Mutating a minibinder against a DUF5655 domain-containing protein

The target is a DUF5655 domain-containing protein from Bacteroidota: MDYIAENPRIAHFFAGKSDITKSLFNHFIAEYYKIGHLHLVPTKTMIALATTGDDGPRIAWVSQLGKNFVHVVFPFRQLYPDNLCFTKMGQVPGSNQYNHHFRMYNPEDVNAEVKKFMKLAYKELG

The starting design is a minibinder of 78 residues: MKKYRITLKGKSIYTVLLTEEEFEKFKEKAQKHKKLGQLSKNVLLNAVARLLVEKNGIDDPLEDGDEPVEIESIEEIQ

The site takes in the target's loop from P81 to F86, the strand residues T87, K88, M89 and R103, and a stretch from Y105 to V114 that includes the acidic D109 and E113. The binder's first and second helices meet over target L84, and the loop after the second helix reaches toward target R103 and K67. All the structures and binding effects here are computed rather than measured.

Round 1 tries D60N, in the binder loop after the second helix, and predicted binding comes out far weaker than for the starting design. D60 forms a salt bridge with target R103. Asparagine keeps the shape but drops the charge, and the variant has no reliable placement on the target. The lost bridge is a tempting explanation, but one substitution cannot establish that the charge is needed.

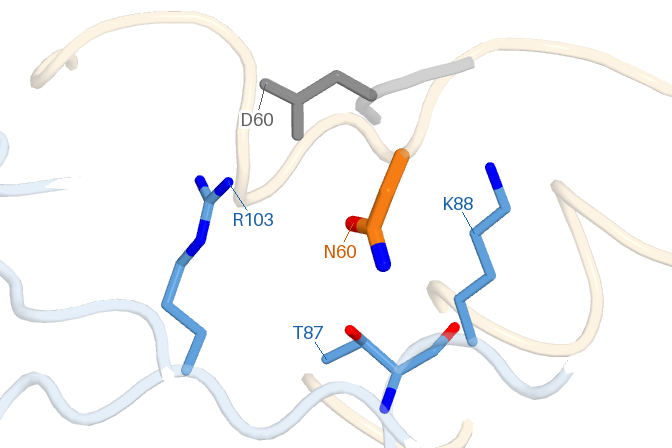
D60N overlaid on the earlier design's pose, with the old side chain in gray, the new one in orange and target T87, K88 and R103 in blue. Here and below, any dashes link polar atoms that lie close in one sampled model; the text follows the consensus of the predictions, so the two can differ.

Round 2 brings Q38K: a much worse binder, by prediction. Q38 sits in the loop between the binder's helices, hydrogen-bonding through its backbone to target N111 and resting against A112. Lysine could offer the same backbone bond, so I suspect its charge or extra length, though there is no trustworthy complex to check this against.

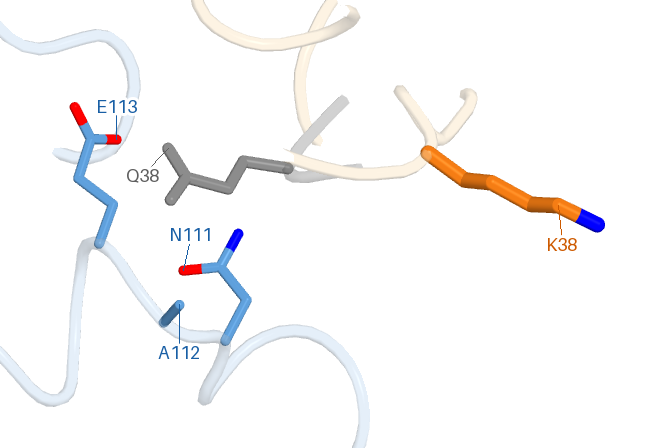
Q38K overlaid on the earlier design's pose, beside target N111, A112 and E113.

In round 3, D60Q is a predicted gain for binding. The salt bridge goes, and the glutamine only grazes target H71 and R103. Elsewhere, binder K29 gains a hydrogen bond to the backbone of target N83, binder L45 settles on target Y105, and the backbone of binder D59 bonds to target K88, while binder E63 loses its backbone bond to target R103.

Since asparagine and glutamine are both neutral, charge loss alone cannot explain round 1. Perhaps the longer, more flexible amide lets the loop settle in a way that helps the wider interface. D60Q is carried forward in the best design so far.

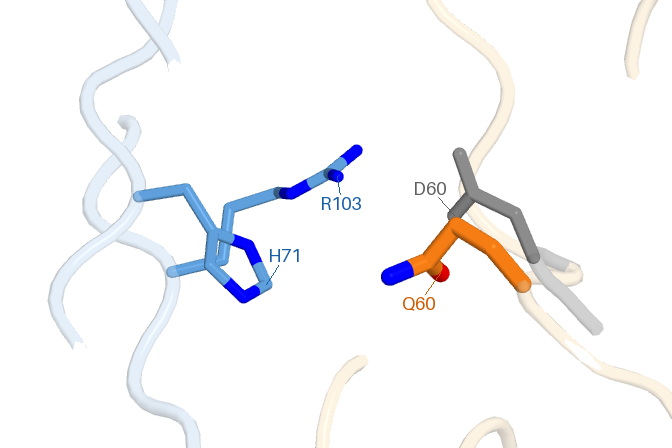
D60Q with target H71 and R103.

The V53N form of that design, in round 4, is predicted to grip the target far less tightly. V53, on the second helix, lies against target K88, and with asparagine there no dependable binding mode emerges. Valine suits the hydrocarbon stem of a lysine, so a polar replacement may weaken a contact that this particular design relies on.

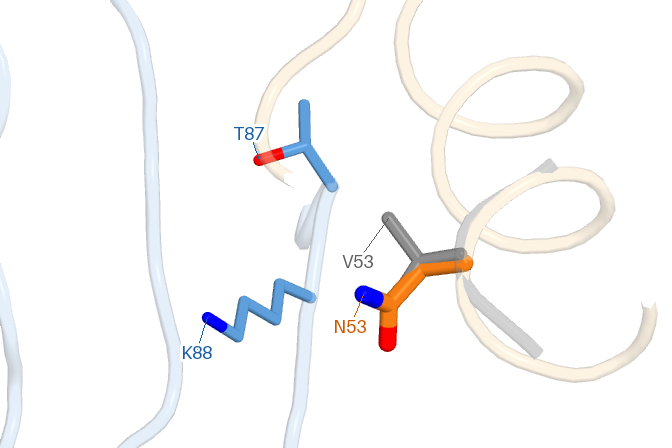
V53N with target T87 and K88.

For round 5, consider Q31E with H33Y, a pair that tends to worsen modelled binding greatly. Both are on the first helix. Q31 has no lasting contact with the target, whereas H33 leans on target L84 and hydrogen-bonds to E113. The double mutant cannot be placed with confidence. The contacts make H33Y the likelier cause, but this round cannot separate the two.

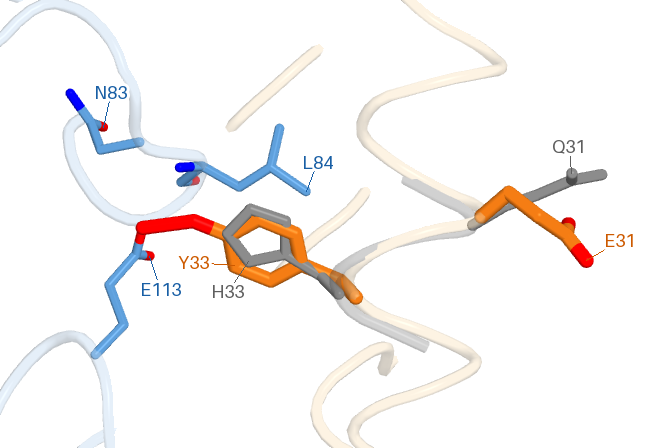
Q31E and H33Y with target N83, L84 and E113.

With H33Y alone, in round 6, computed binding comes out far weaker than for the best design so far, again without a convincing complex. The tyrosine is therefore enough to do the damage. Its ring is larger and its hydrogen-bond donor lies farther out, so it probably cannot cover target L84 and reach E113 together as histidine does.

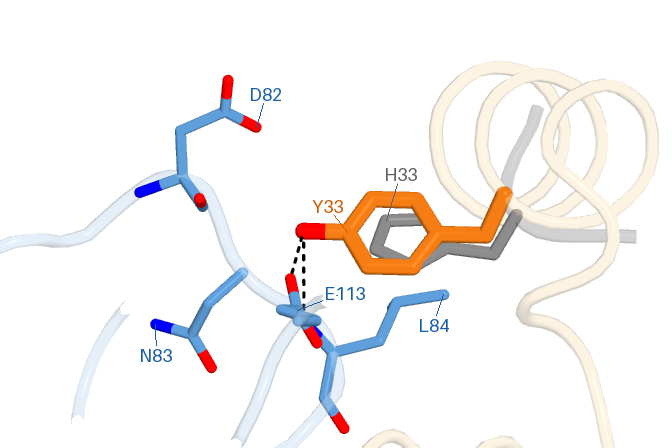
H33Y with target D82, N83, L84 and E113.

Round 7 tests N42H: a far poorer binder in the prediction. N42, on the second helix, fits against target Y105 and D109 and hydrogen-bonds to the latter. Histidine can also donate a hydrogen bond, but its ring may be too bulky for the space the small amide fills. The variant's position on the target is left uncertain.

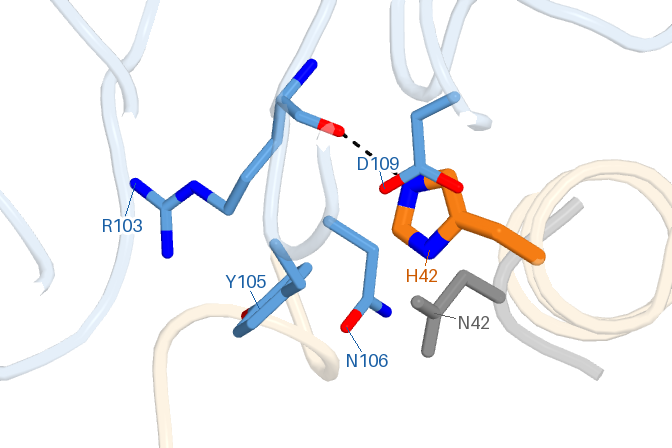
N42H with target R103, Y105, N106 and D109.

In round 8, E63D is a large loss for predicted binding. In the best design so far, this binder loop residue only brushes target R103. Aspartate keeps the charge and is just one methylene shorter, yet the variant finds no reliable pose. The contacts do not explain this result.

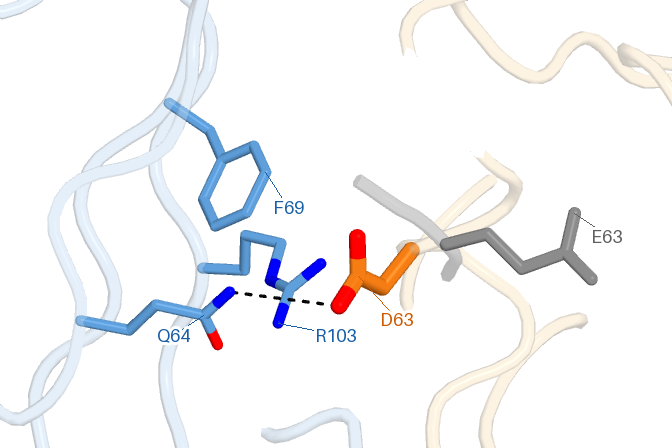
E63D with target Q64, F69 and R103.

The form carrying A47Y and R50S, in round 9, is expected to hold the target much less tightly. Both positions are on the second helix. A47 sits against target L84. R50 hydrogen-bonds to target N83 and to the backbone of N83 and F86, while lying along N83, T87 and M89. Tyrosine could crowd the leucine, and serine is too short to span the arginine's partners. Either could account for the lack of a credible complex.

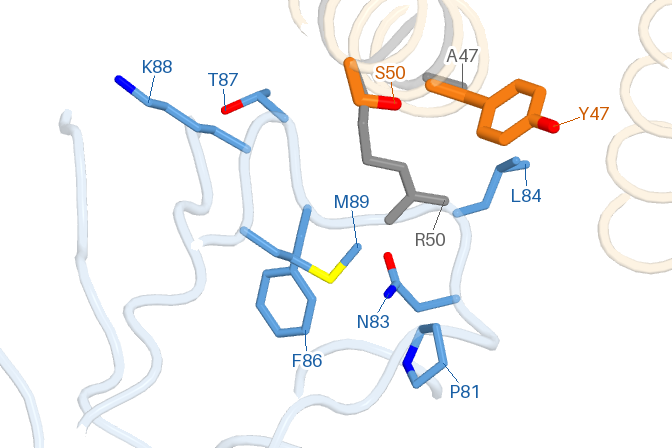
A47Y and R50S overlaid on the earlier design's pose, with target residues including N83, L84, F86, T87 and M89.

For round 10, consider V43I with V53N, which together improve predicted binding greatly. On the second helix, V43 touches only target L84, whereas the slightly larger isoleucine also reaches C85 and D109. N53 lies against target K88 as the valine did. Binder Q38 now rests on target N111, binder N46 gains a hydrogen bond to the backbone of target C85, and binder A49 meets target T87. The backbone bond from binder D59 to target K88 is lost, as is the contact of binder L62 with target T87.

This variant differs from that of round 4 only by V43I, so the isoleucine is what turns the result around, plausibly by filling space beside target L84 and seating the helix better. Without V43I on its own, we cannot say whether N53 now helps or is merely tolerated. Both mutations join D60Q in the best design so far.

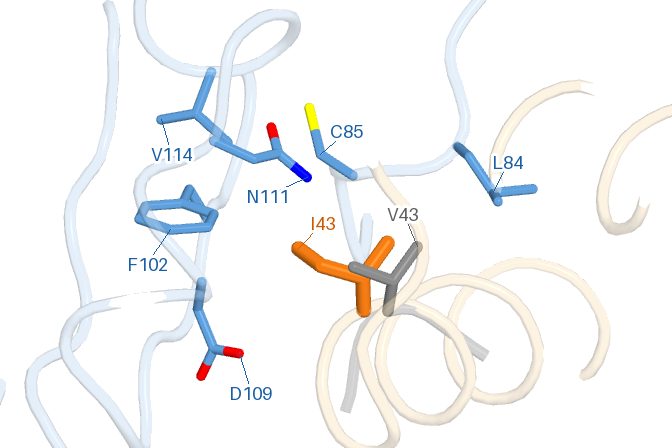
V43I with target L84, C85, F102, D109, N111 and V114.

With K29W and L45M, in round 11, modelled binding comes out far weaker than for that new design. K29, on the first helix, makes a salt bridge with target D82, bonds to the backbone of N83 and touches L84. Binder L45, on the second helix, lies against target Y105. Tryptophan removes the charge and adds a broad ring, which looks more disruptive than exchanging leucine for methionine, but the pose is uncertain and neither mutation is tested alone.

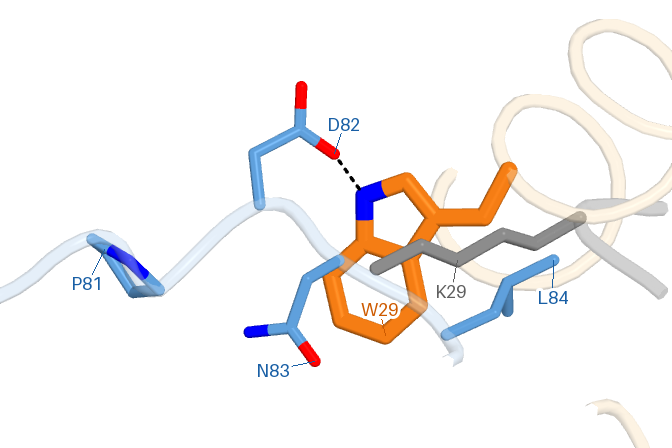
K29W with target P81, D82, N83 and L84.

Round 12 introduces R50P: a much worse predicted binder, with no well-defined complex. In the best design so far, R50 has its contacts with target N83, F86, T87 and M89, including a hydrogen bond between its own backbone and that of T87. Proline has none of the arginine's hydrogen-bond donors and tends to kink helices, so both the contacts and the helix presenting them may suffer.

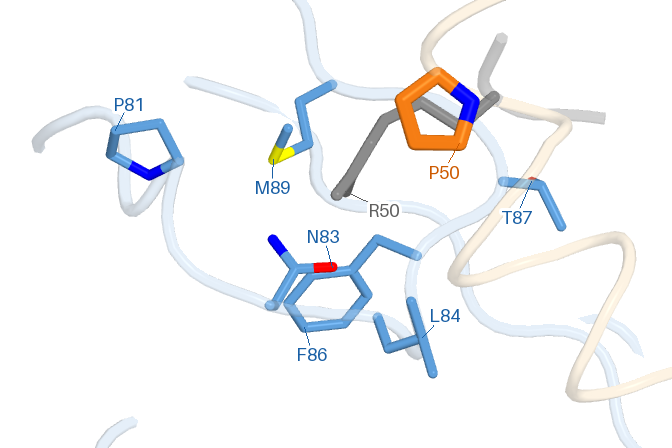
R50P overlaid on the earlier design's pose, with target residues including N83, F86, T87 and M89.

In round 13, N56Q is about neutral for computed binding. At this position on the second helix, neither amide makes a persistent contact with the target, which fits a conservative swap having little effect. The mutation is not kept.

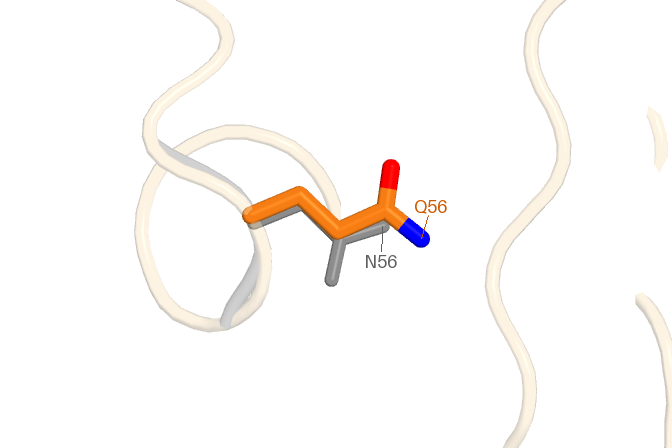
N56Q, with no target residue near enough to be drawn.

The form with R50Q and D59S, in round 14, is predicted to grip far less tightly. Binder D59, in the loop after the second helix, forms a salt bridge with target K88 in the best design so far, and serine cannot replace that. Glutamine at 50 suits a helix but lacks arginine's reach and charge for engaging the backbone of target N83 and F86. The variant has no secure placement, and either change could be responsible.

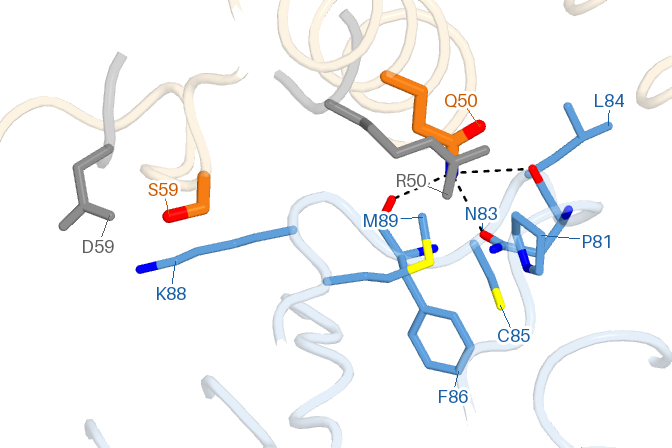
R50Q and D59S with target residues including N83, F86, K88 and M89.

For round 15, take E54D with D59E, which sharply worsens predicted binding. E54, on the second helix, only skims target M89, while binder D59 pairs with target K88. Both charges are preserved, yet no dependable complex results. A longer acid at 59 might misalign the salt bridge, or aspartate at 54 might destabilize the helix, but the contacts do not settle it.

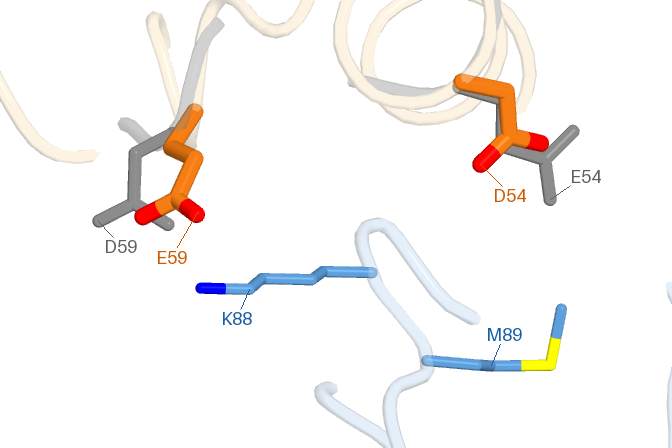
E54D and D59E with target K88 and M89.

With N42L and D59Y, in round 16, computed binding comes out far weaker than for the best design so far. Leucine is close to asparagine in size but cannot make its side-chain hydrogen bond to target D109, and tyrosine has no charge to offer target K88. Losing these polar pairings is a reasonable explanation, though the pose is unresolved and their shares are unknown.

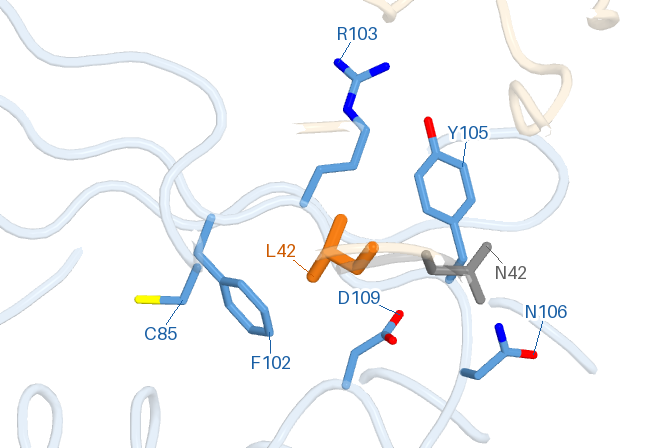
N42L with target residues including R103, Y105, N106 and D109.

The best design overall is the one from round 10, carrying V43I, V53N and D60Q. It is predicted to bind far better than the starting design, and its interface is modelled with confidence.

Its sequence is: MKKYRITLKGKSIYTVLLTEEEFEKFKEKAQKHKKLGQLSKNILLNAVARLLNEKNGIDQPLEDGDEPVEIESIEEIQ

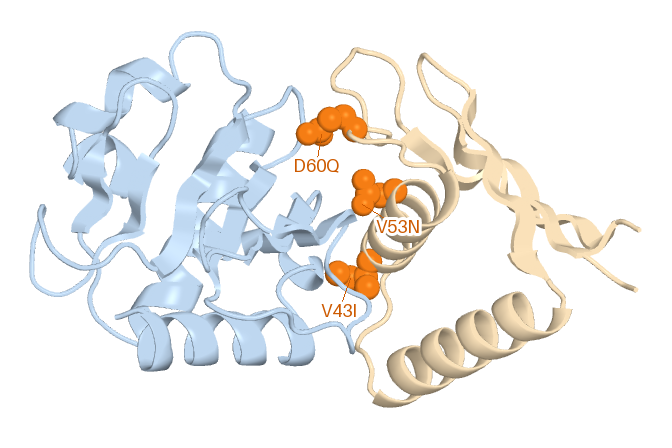
The whole final complex, with the target in pale blue, the binder in pale orange and the side chains changed by V43I, V53N and D60Q as orange spheres.

What the predictions favor against this target is close packing around its L84, bordered by well-fitted polar contacts. Binder K29, H33, I43 and A47 surround that leucine, with isoleucine preferred to valine at 43, at least alongside N53. The favored design has a positive side chain at 29 for target D82, histidine at 33 for target E113, and a small amide at 42 for target D109. Binder N46 and R50 hydrogen-bond to the target's backbone, and binder L45 covers target Y105. In the following loop, binder D59 and D66 supply acids for target K88 and K67, while position 60 does better with glutamine than with aspartate or asparagine. Some of this is less certain, since 46 and 66 are never varied, and 29, 45, 47 and 59 change only in pairs.

The predictions argue against tyrosine at 33, histidine at 42, lysine at 38, aspartate at 63, and asparagine at 53 without isoleucine at 43. Every variant that replaces R50 or D59 also fares much worse. At this interface, keeping a residue's charge or approximate size is no assurance of keeping its predicted binding.